The target was a bacterial Tox-URI2 domain-containing protein, or possibly one domain of it. Its site combined a helix face, neighbouring strands and nearby loops, and the binder was an 88-residue helical miniprotein.

Target sequence: MKPHGNSHDNMDEHHLYEILDKQENDIFKYGVSGDPLKEDGTSPRAEKQIRFLNKAVGWLRYFGEVLLTGIKGRKTAEDIENQYIEEYRKKHGRKPRGNS

Starting binder: DLWDIAQEMREEFFKLLKINPELAIEVLAEEVKEVAKKEKNPEKRENFLFFVKRKFKKILEYFLEKNKYSEEARKRLIKLFEKLMKEI

Computed backbone of the complex, before any changes:
């Protein structure tokens, strides 16, 4: 039985993803996950959120993209996430709406 | 629901990609066309087309890179994808 995607042993590698908002032409959120990417390269963590968001609005407004893979360790992943959020904040004067 | 349909199409697309990328792209294009034709709301139809075109192109690019297709083969297959999706 493979380790669950959330286990420490399986989560040494992380990826950074973004969720985009087609209606506002804007980045809704940056996020990181230690869950393994699916075979097709998609992020289960991002897809779960996008499914929720799209079902809530009733159309395919939100979509995700994996930006970086192979990030070793949760702290490093969170530091990288914060760099992306900070760069967005410097450019737009606010954090992405999904990052508070 | 268009999300669930898109997810089913994604799974079928990737399954066929592992067998025959040209066929996978052709089958996907026909399926996208049929789904779009049934959606009467033009805003939902446009958003569906945008979503699937962008999403499936990323999946195709990832597959071709991971499986070490030559640059020539990758360009040819991406061009086929774009051609067929543009016709929808």
């Amino acid at each position: 039985m493979k380790p669950h995607g959330n286990s420490h042993d399986n989560m040494d590698e992380h990826h950074l993803y973004e969720i985009l908002d087609k209606q506002e032409n804007d980045i809704f959120k940056y996020g990181v996950s230690g869950d393994p990417l699916k075979e097709d390269g998609t992020s289960p963590r991002a897809e779960k959120q996008i499914r929720f968001l799209n079902k809530a609005v009733g159309w395919l407004r939100y979509f995700g993209e994996v930006l970086l893979t192979g990030i070793k360790g949760r702290k490093t992943a969170e530091d990288i996430e914060n760099q992306y959020i900070e760069e967005y904040r410097k450019k737009h004067g606010r954090k992405p709406r999904g990052n508070s | 629901d268009l999300w669930d349909i898109a997810q089913e199409m994604r799974e079928e697309f990737f399954k066929l990609l592992k067998i025959n990328p040209e066929l996978a792209i052709e089958v996907l294009a026909e399926e996208v066309k049929e789904v779009a034709k049934k959606e009467k709301n033009p805003e939902k139809r446009e958003n569906f087309l945008f979503f699937v075109k962008r999403k499936f192109k990323k999946i195709l690019e990832y597959f071709l890179e991971k499986n070490k297709y030559s640059e020539e083969a990758r360009k040819r297959l991406i061009k086929l994808f774009e051609k067929l999706m543009k016709e929808i």

The site included acidic target residues (E39, D40, E47, E65), basic ones (K22, K38, R51, K55) and hydrophobic ones (I50, W59, L60, F63), all facing binder helices 1 and 3. Structures and effects alike came from computer prediction, and nothing was measured in a lab. Each step mutated the incumbent, the best design so far, and was compared with it.

Step 1 was F51N. Binder F51, in helix 3, lay against target L60 and F63. Predicted binding was much weaker, and the mutation was dropped. No reliable complex emerged, perhaps because a small polar amide is a poor cover for two hydrophobic side chains.

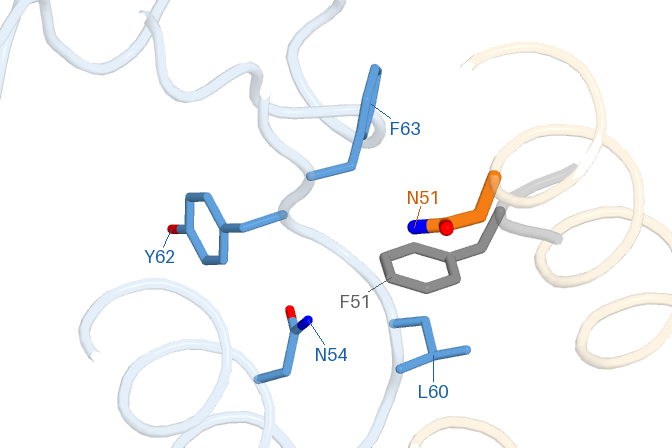
F51N near target L60 and F63, with the old side chain gray, the new one orange and target residues blue. Only one of the repeated predictions is pictured each time, with dashes for its possible hydrogen bonds; some don't hold up in repeat predictions, and the text doesn't count them.

Step 2 combined D1Y and K18A. Binder D1, at the N-terminus, formed a salt bridge with target K55, and K18 in helix 1 formed one with target E39. The pair was predicted to impair binding and was discarded. Neither new residue held a steady contact, and binder D4 also lost target K55. The missing charge pairs probably outweighed contacts gained elsewhere.

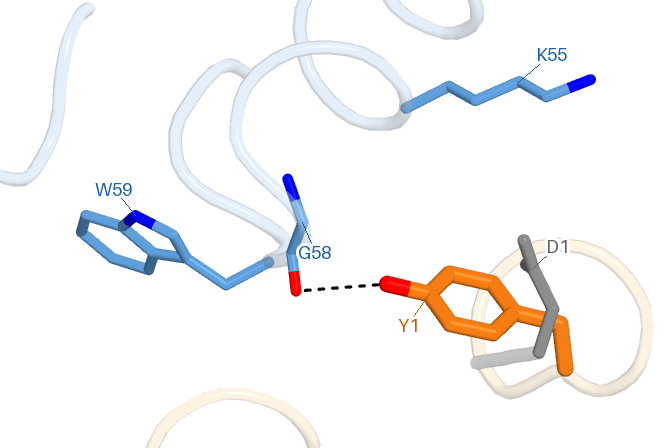
D1Y with target K55 and W59.

Step 3 paired D4L with N47Q. Binder D4 in helix 1 bridged to target K55, while N47 in helix 3 hydrogen-bonded to target K22 and touched W59. This variant was predicted to bind far worse and was rejected. Its placement was uncertain, so the lost charge and the longer amide both remained suspects.

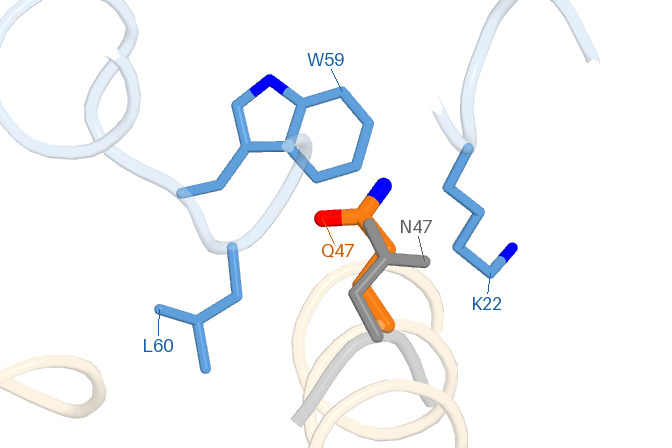
N47Q with target K22, W59 and L60.

Step 4 was F14V, replacing a helix 1 ring that rested on target E39 and D40. It was predicted to strengthen binding and became the incumbent. V14 touched the same two residues. Binder N47 gained a hydrogen bond to the backbone of target L60, while binder L2 and F48 left that leucine. An aliphatic side chain may sit more easily against the acidic loop, though the contacts alone did not explain the gain.

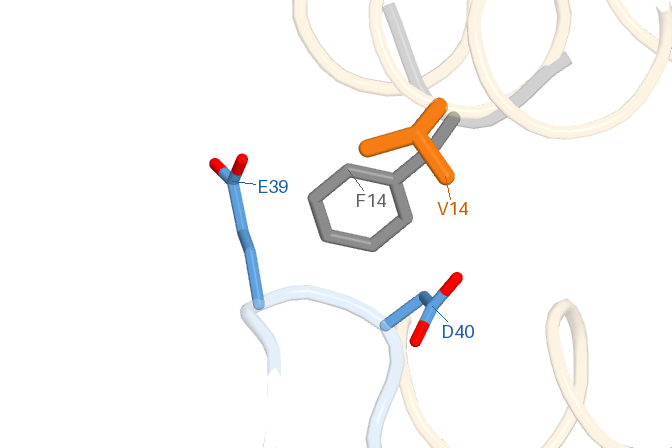
F14V beside target E39 and D40.

Step 5, F51A, removed the binder ring lying on target L60 and F63. Predicted binding was far weaker, so F51 stayed. A51 still reached both residues, but a methyl group presumably buried too little of their surface.

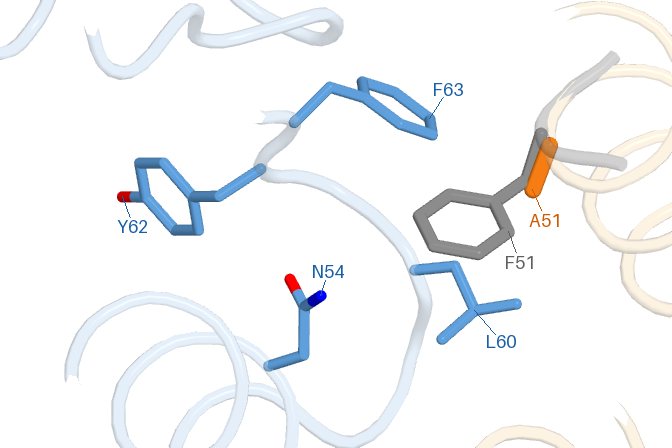
F51A beside target L60 and F63.

Step 6 made F50A and K55R in helix 3. Binder F50 contacted target K22 and F63, and binder K55 paired with target E47. The variant was predicted to bind much worse and was set aside. R55 kept the salt bridge, whereas A50 only grazed F63. Lost packing was the likelier cause, although neither mutation was tested alone.

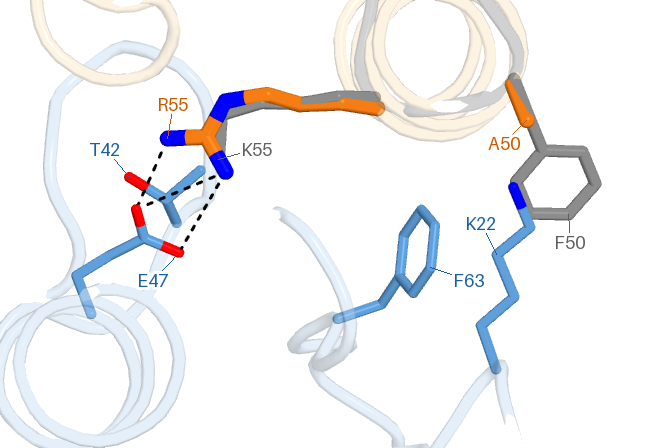
K55R and F50A with target K22, E47 and F63.

Step 7 introduced D1S and K18E, again at the binder residues paired with target K55 and E39. Together they were predicted to weaken binding greatly, and neither was kept. The model found no dependable binding arrangement. Beyond removing both charge pairs, this would put an acid beside E39, where repulsion is plausible.

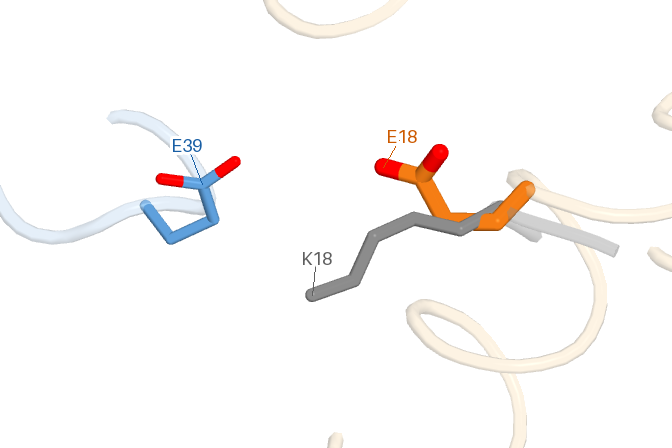
K18E near target E39.

Step 8 was V14L, lengthening the binder side chain on target E39 and D40. Predicted binding was essentially unchanged, and V14 remained. L14 touched only D40, suggesting some latitude in the size of an aliphatic residue here.

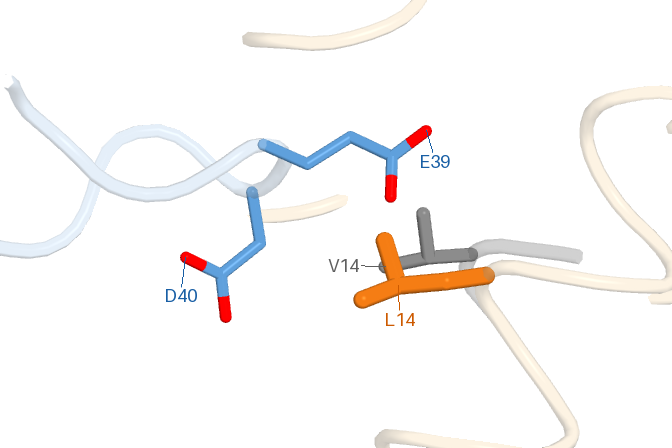
V14L beside target E39 and D40.

Step 9 tried R10H in helix 1. Binder R10 packed against target D40 and formed a salt bridge with it, close to the like charge of target K38. The mutation was predicted to impair binding and was dropped. H10 still touched D40, now with a hydrogen bond, but a mostly neutral histidine probably could not replace the charge pair.

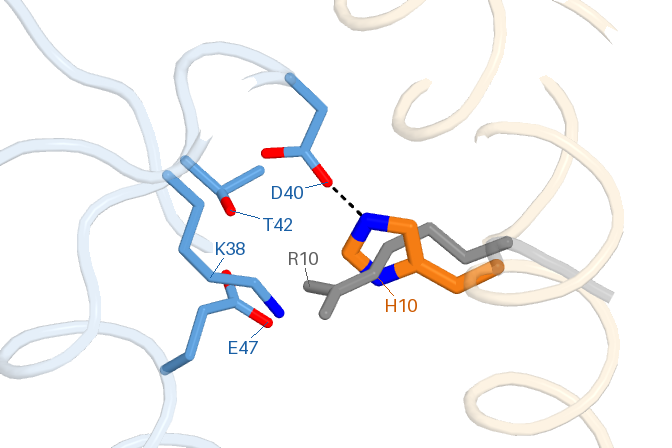
R10H among target K38, D40, T42 and E47.

Step 10 combined R10K and K55L, changing the binder's salt-bridge partners for target D40 and E47, respectively. Predicted binding was stronger, and both mutations entered the incumbent. K10 bridged to both acids and hydrogen-bonded to target T42, which L55 only brushed. Binder D4 lost its bridge to target K55. One lysine may have served both acids well enough to make the second cation unnecessary, but the credit could not be divided.

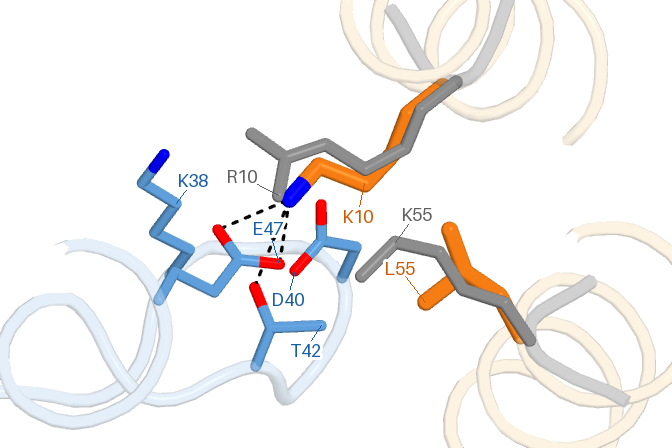
R10K and K55L with target D40, T42 and E47.

Step 11 made R54F and I59V in helix 3. Binder R54 lay on target F63 and paired with E65, while I59 touched target D40. The variant was predicted to bind far better and took over as incumbent. F54 packed against F63 and E65, and V59 kept the D40 contact. Aromatic packing on the strand may have been worth more than an exposed salt bridge, though the smaller valine could also have helped.

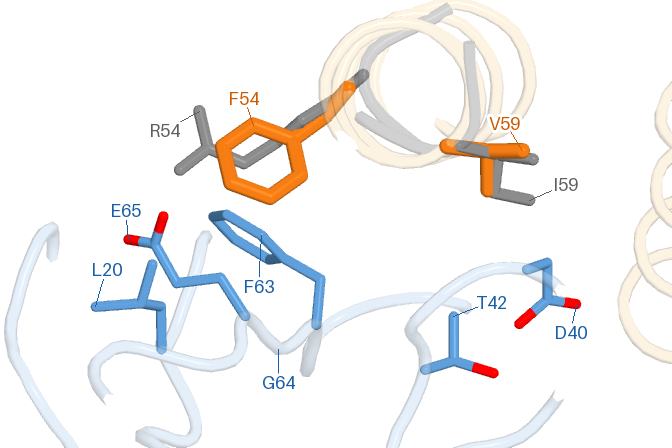
R54F and I59V with target D40, F63 and E65.

Step 12 was Q7R, at a helix 1 residue that only skimmed target E47. Predicted binding was weaker, so Q7 was retained. R7 made no lasting target contact despite the nearby acid, leaving the loss without a clear structural explanation.

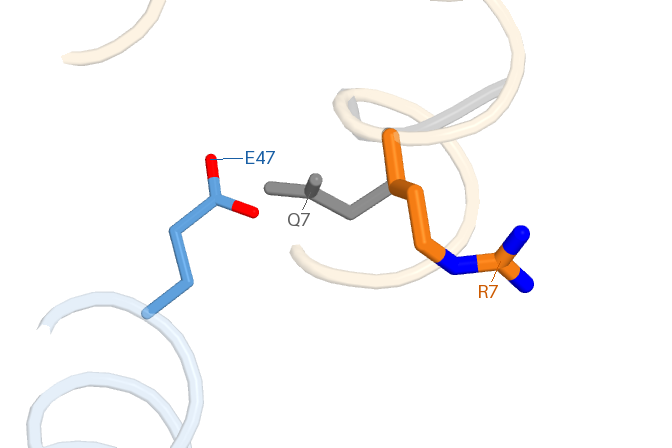
Q7R near target E47.

Step 13 paired F50L with F54W. Both binder rings contacted target F63, with F50 also on K22 and F54 on E65. The pair was predicted to weaken binding and was discarded. W54 added target L20 and a hydrogen bond to the G64 backbone, but L50 lost K22 and binder W3 lost target E47. Either the smaller leucine or the bulkier indole could have disturbed the fit.

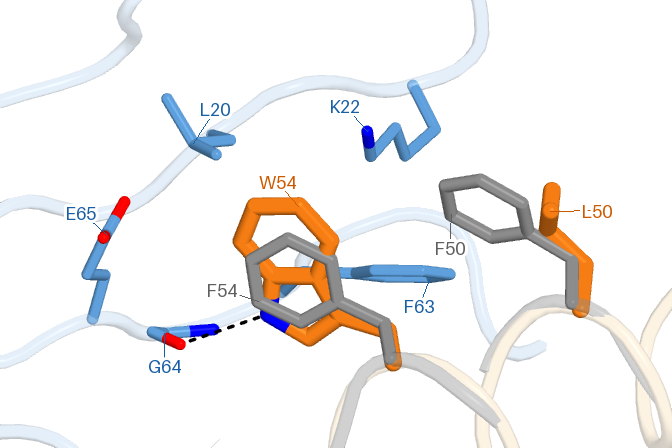
F54W and F50L with target L20, K22, F63, G64 and E65.

Step 14 combined V14L and F51Y. Binder V14 touched target E39 and D40, and F51 covered target L60 and F63. Predicted binding was much weaker, and the incumbent stood. Both new residues kept those partners, but binder W3 lost target E47 and F54 lost target E65. Since V14L had been neutral in an earlier background, suspicion fell on the tyrosine, whose hydroxyl may be hard to accommodate in a hydrophobic contact.

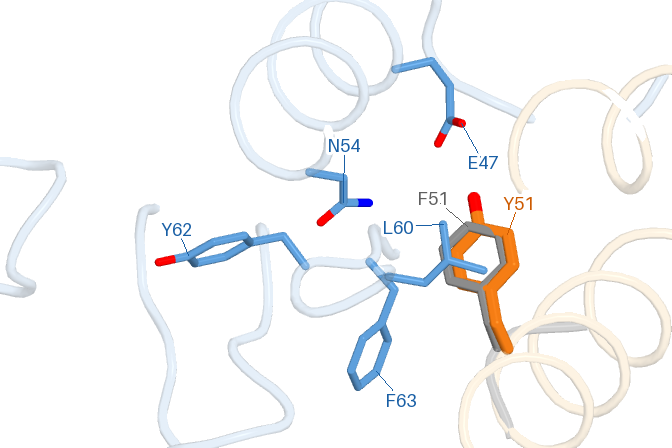
F51Y with target L60, Y62 and F63.

Step 15 made F54R and K79S. Binder F54 packed on target F63 and E65, whereas K79 in helix 4 had no stable target contact. This variant was predicted to bind worse and was not kept. R54 touched F63, regained the E65 salt bridge and hydrogen-bonded to the target G64 backbone, while S79 made no steady contact. With V59 still present, this suggested that phenylalanine had contributed to the gain in step 11, provided K79S did little.

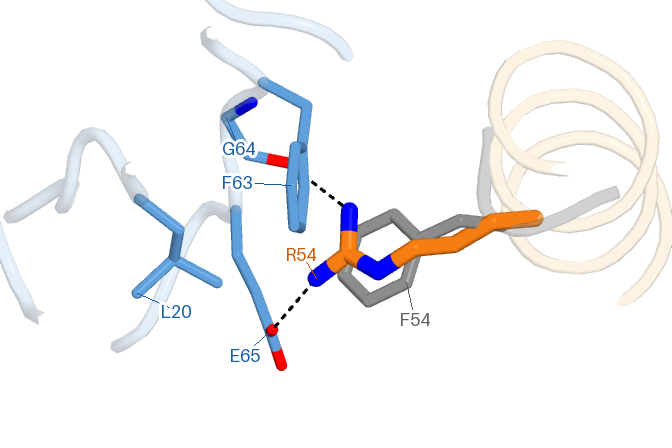
F54R with target F63, G64 and E65.

Step 16 introduced N47K and F50Y. Binder N47 touched target W59 and L60 and hydrogen-bonded to the L60 backbone, while F50 contacted target K22 and F63. The pair was predicted to impair binding severely and was rejected. K47 kept only W59, and Y50 kept its partners and added a hydrogen bond to K22. The lost backbone bond, or a new cation near target K22, may have been responsible, but the tyrosine could not be excluded.

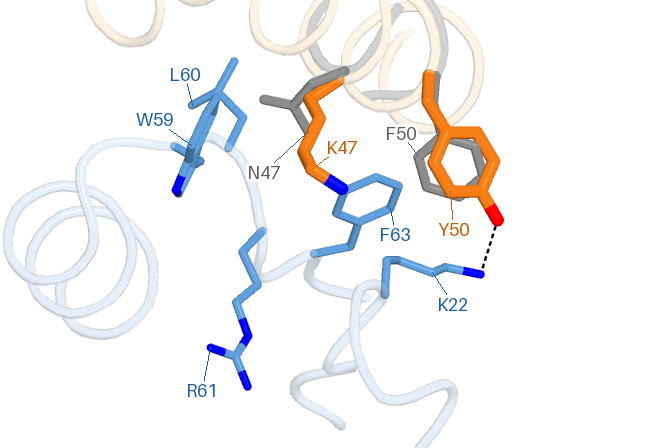
N47K and F50Y with target K22, W59, L60 and F63.

The best design was the incumbent from step 11, carrying R10K, F14V, R54F, K55L and I59V. Its modelled interface was confident, and it was predicted to bind far better than the starting binder.

Final binder: DLWDIAQEMKEEFVKLLKINPELAIEVLAEEVKEVAKKEKNPEKRENFLFFVKFLFKKVLEYFLEKNKYSEEARKRLIKLFEKLMKEI

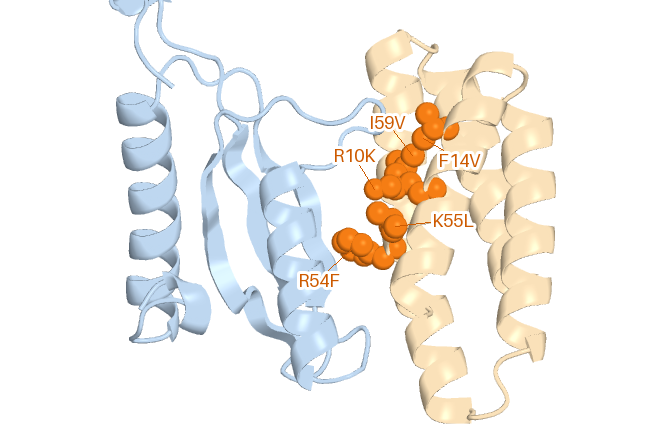
The final complex, with the target pale blue, the binder pale orange and side chains that differ from the start as orange spheres.

The predictions favored phenylalanines at binder positions 50, 51 and 54, surrounding target F63. The evidence was firmest at 51, where small replacements were very costly on their own. Binder N47 at the target L60 backbone also looked worth keeping, although it was only changed in pairs. Binder W3, lying across target E47, I50, R51 and L60, was never tested.

On the acidic side, the predictions favored a cation at binder position 10, with lysine reaching target D40 and E47, and valine or leucine at 14. L55 and V59 belonged to favorable pairs. Binder D1 and K18, opposite target K55 and E39, were best left charged as they were, again on paired evidence. Changes to avoid included histidine at 10, arginine at 7, and probably an acid at 18 or tyrosine at 51. Extra hydrogen bonds did not rescue variants that altered the phenylalanine cluster.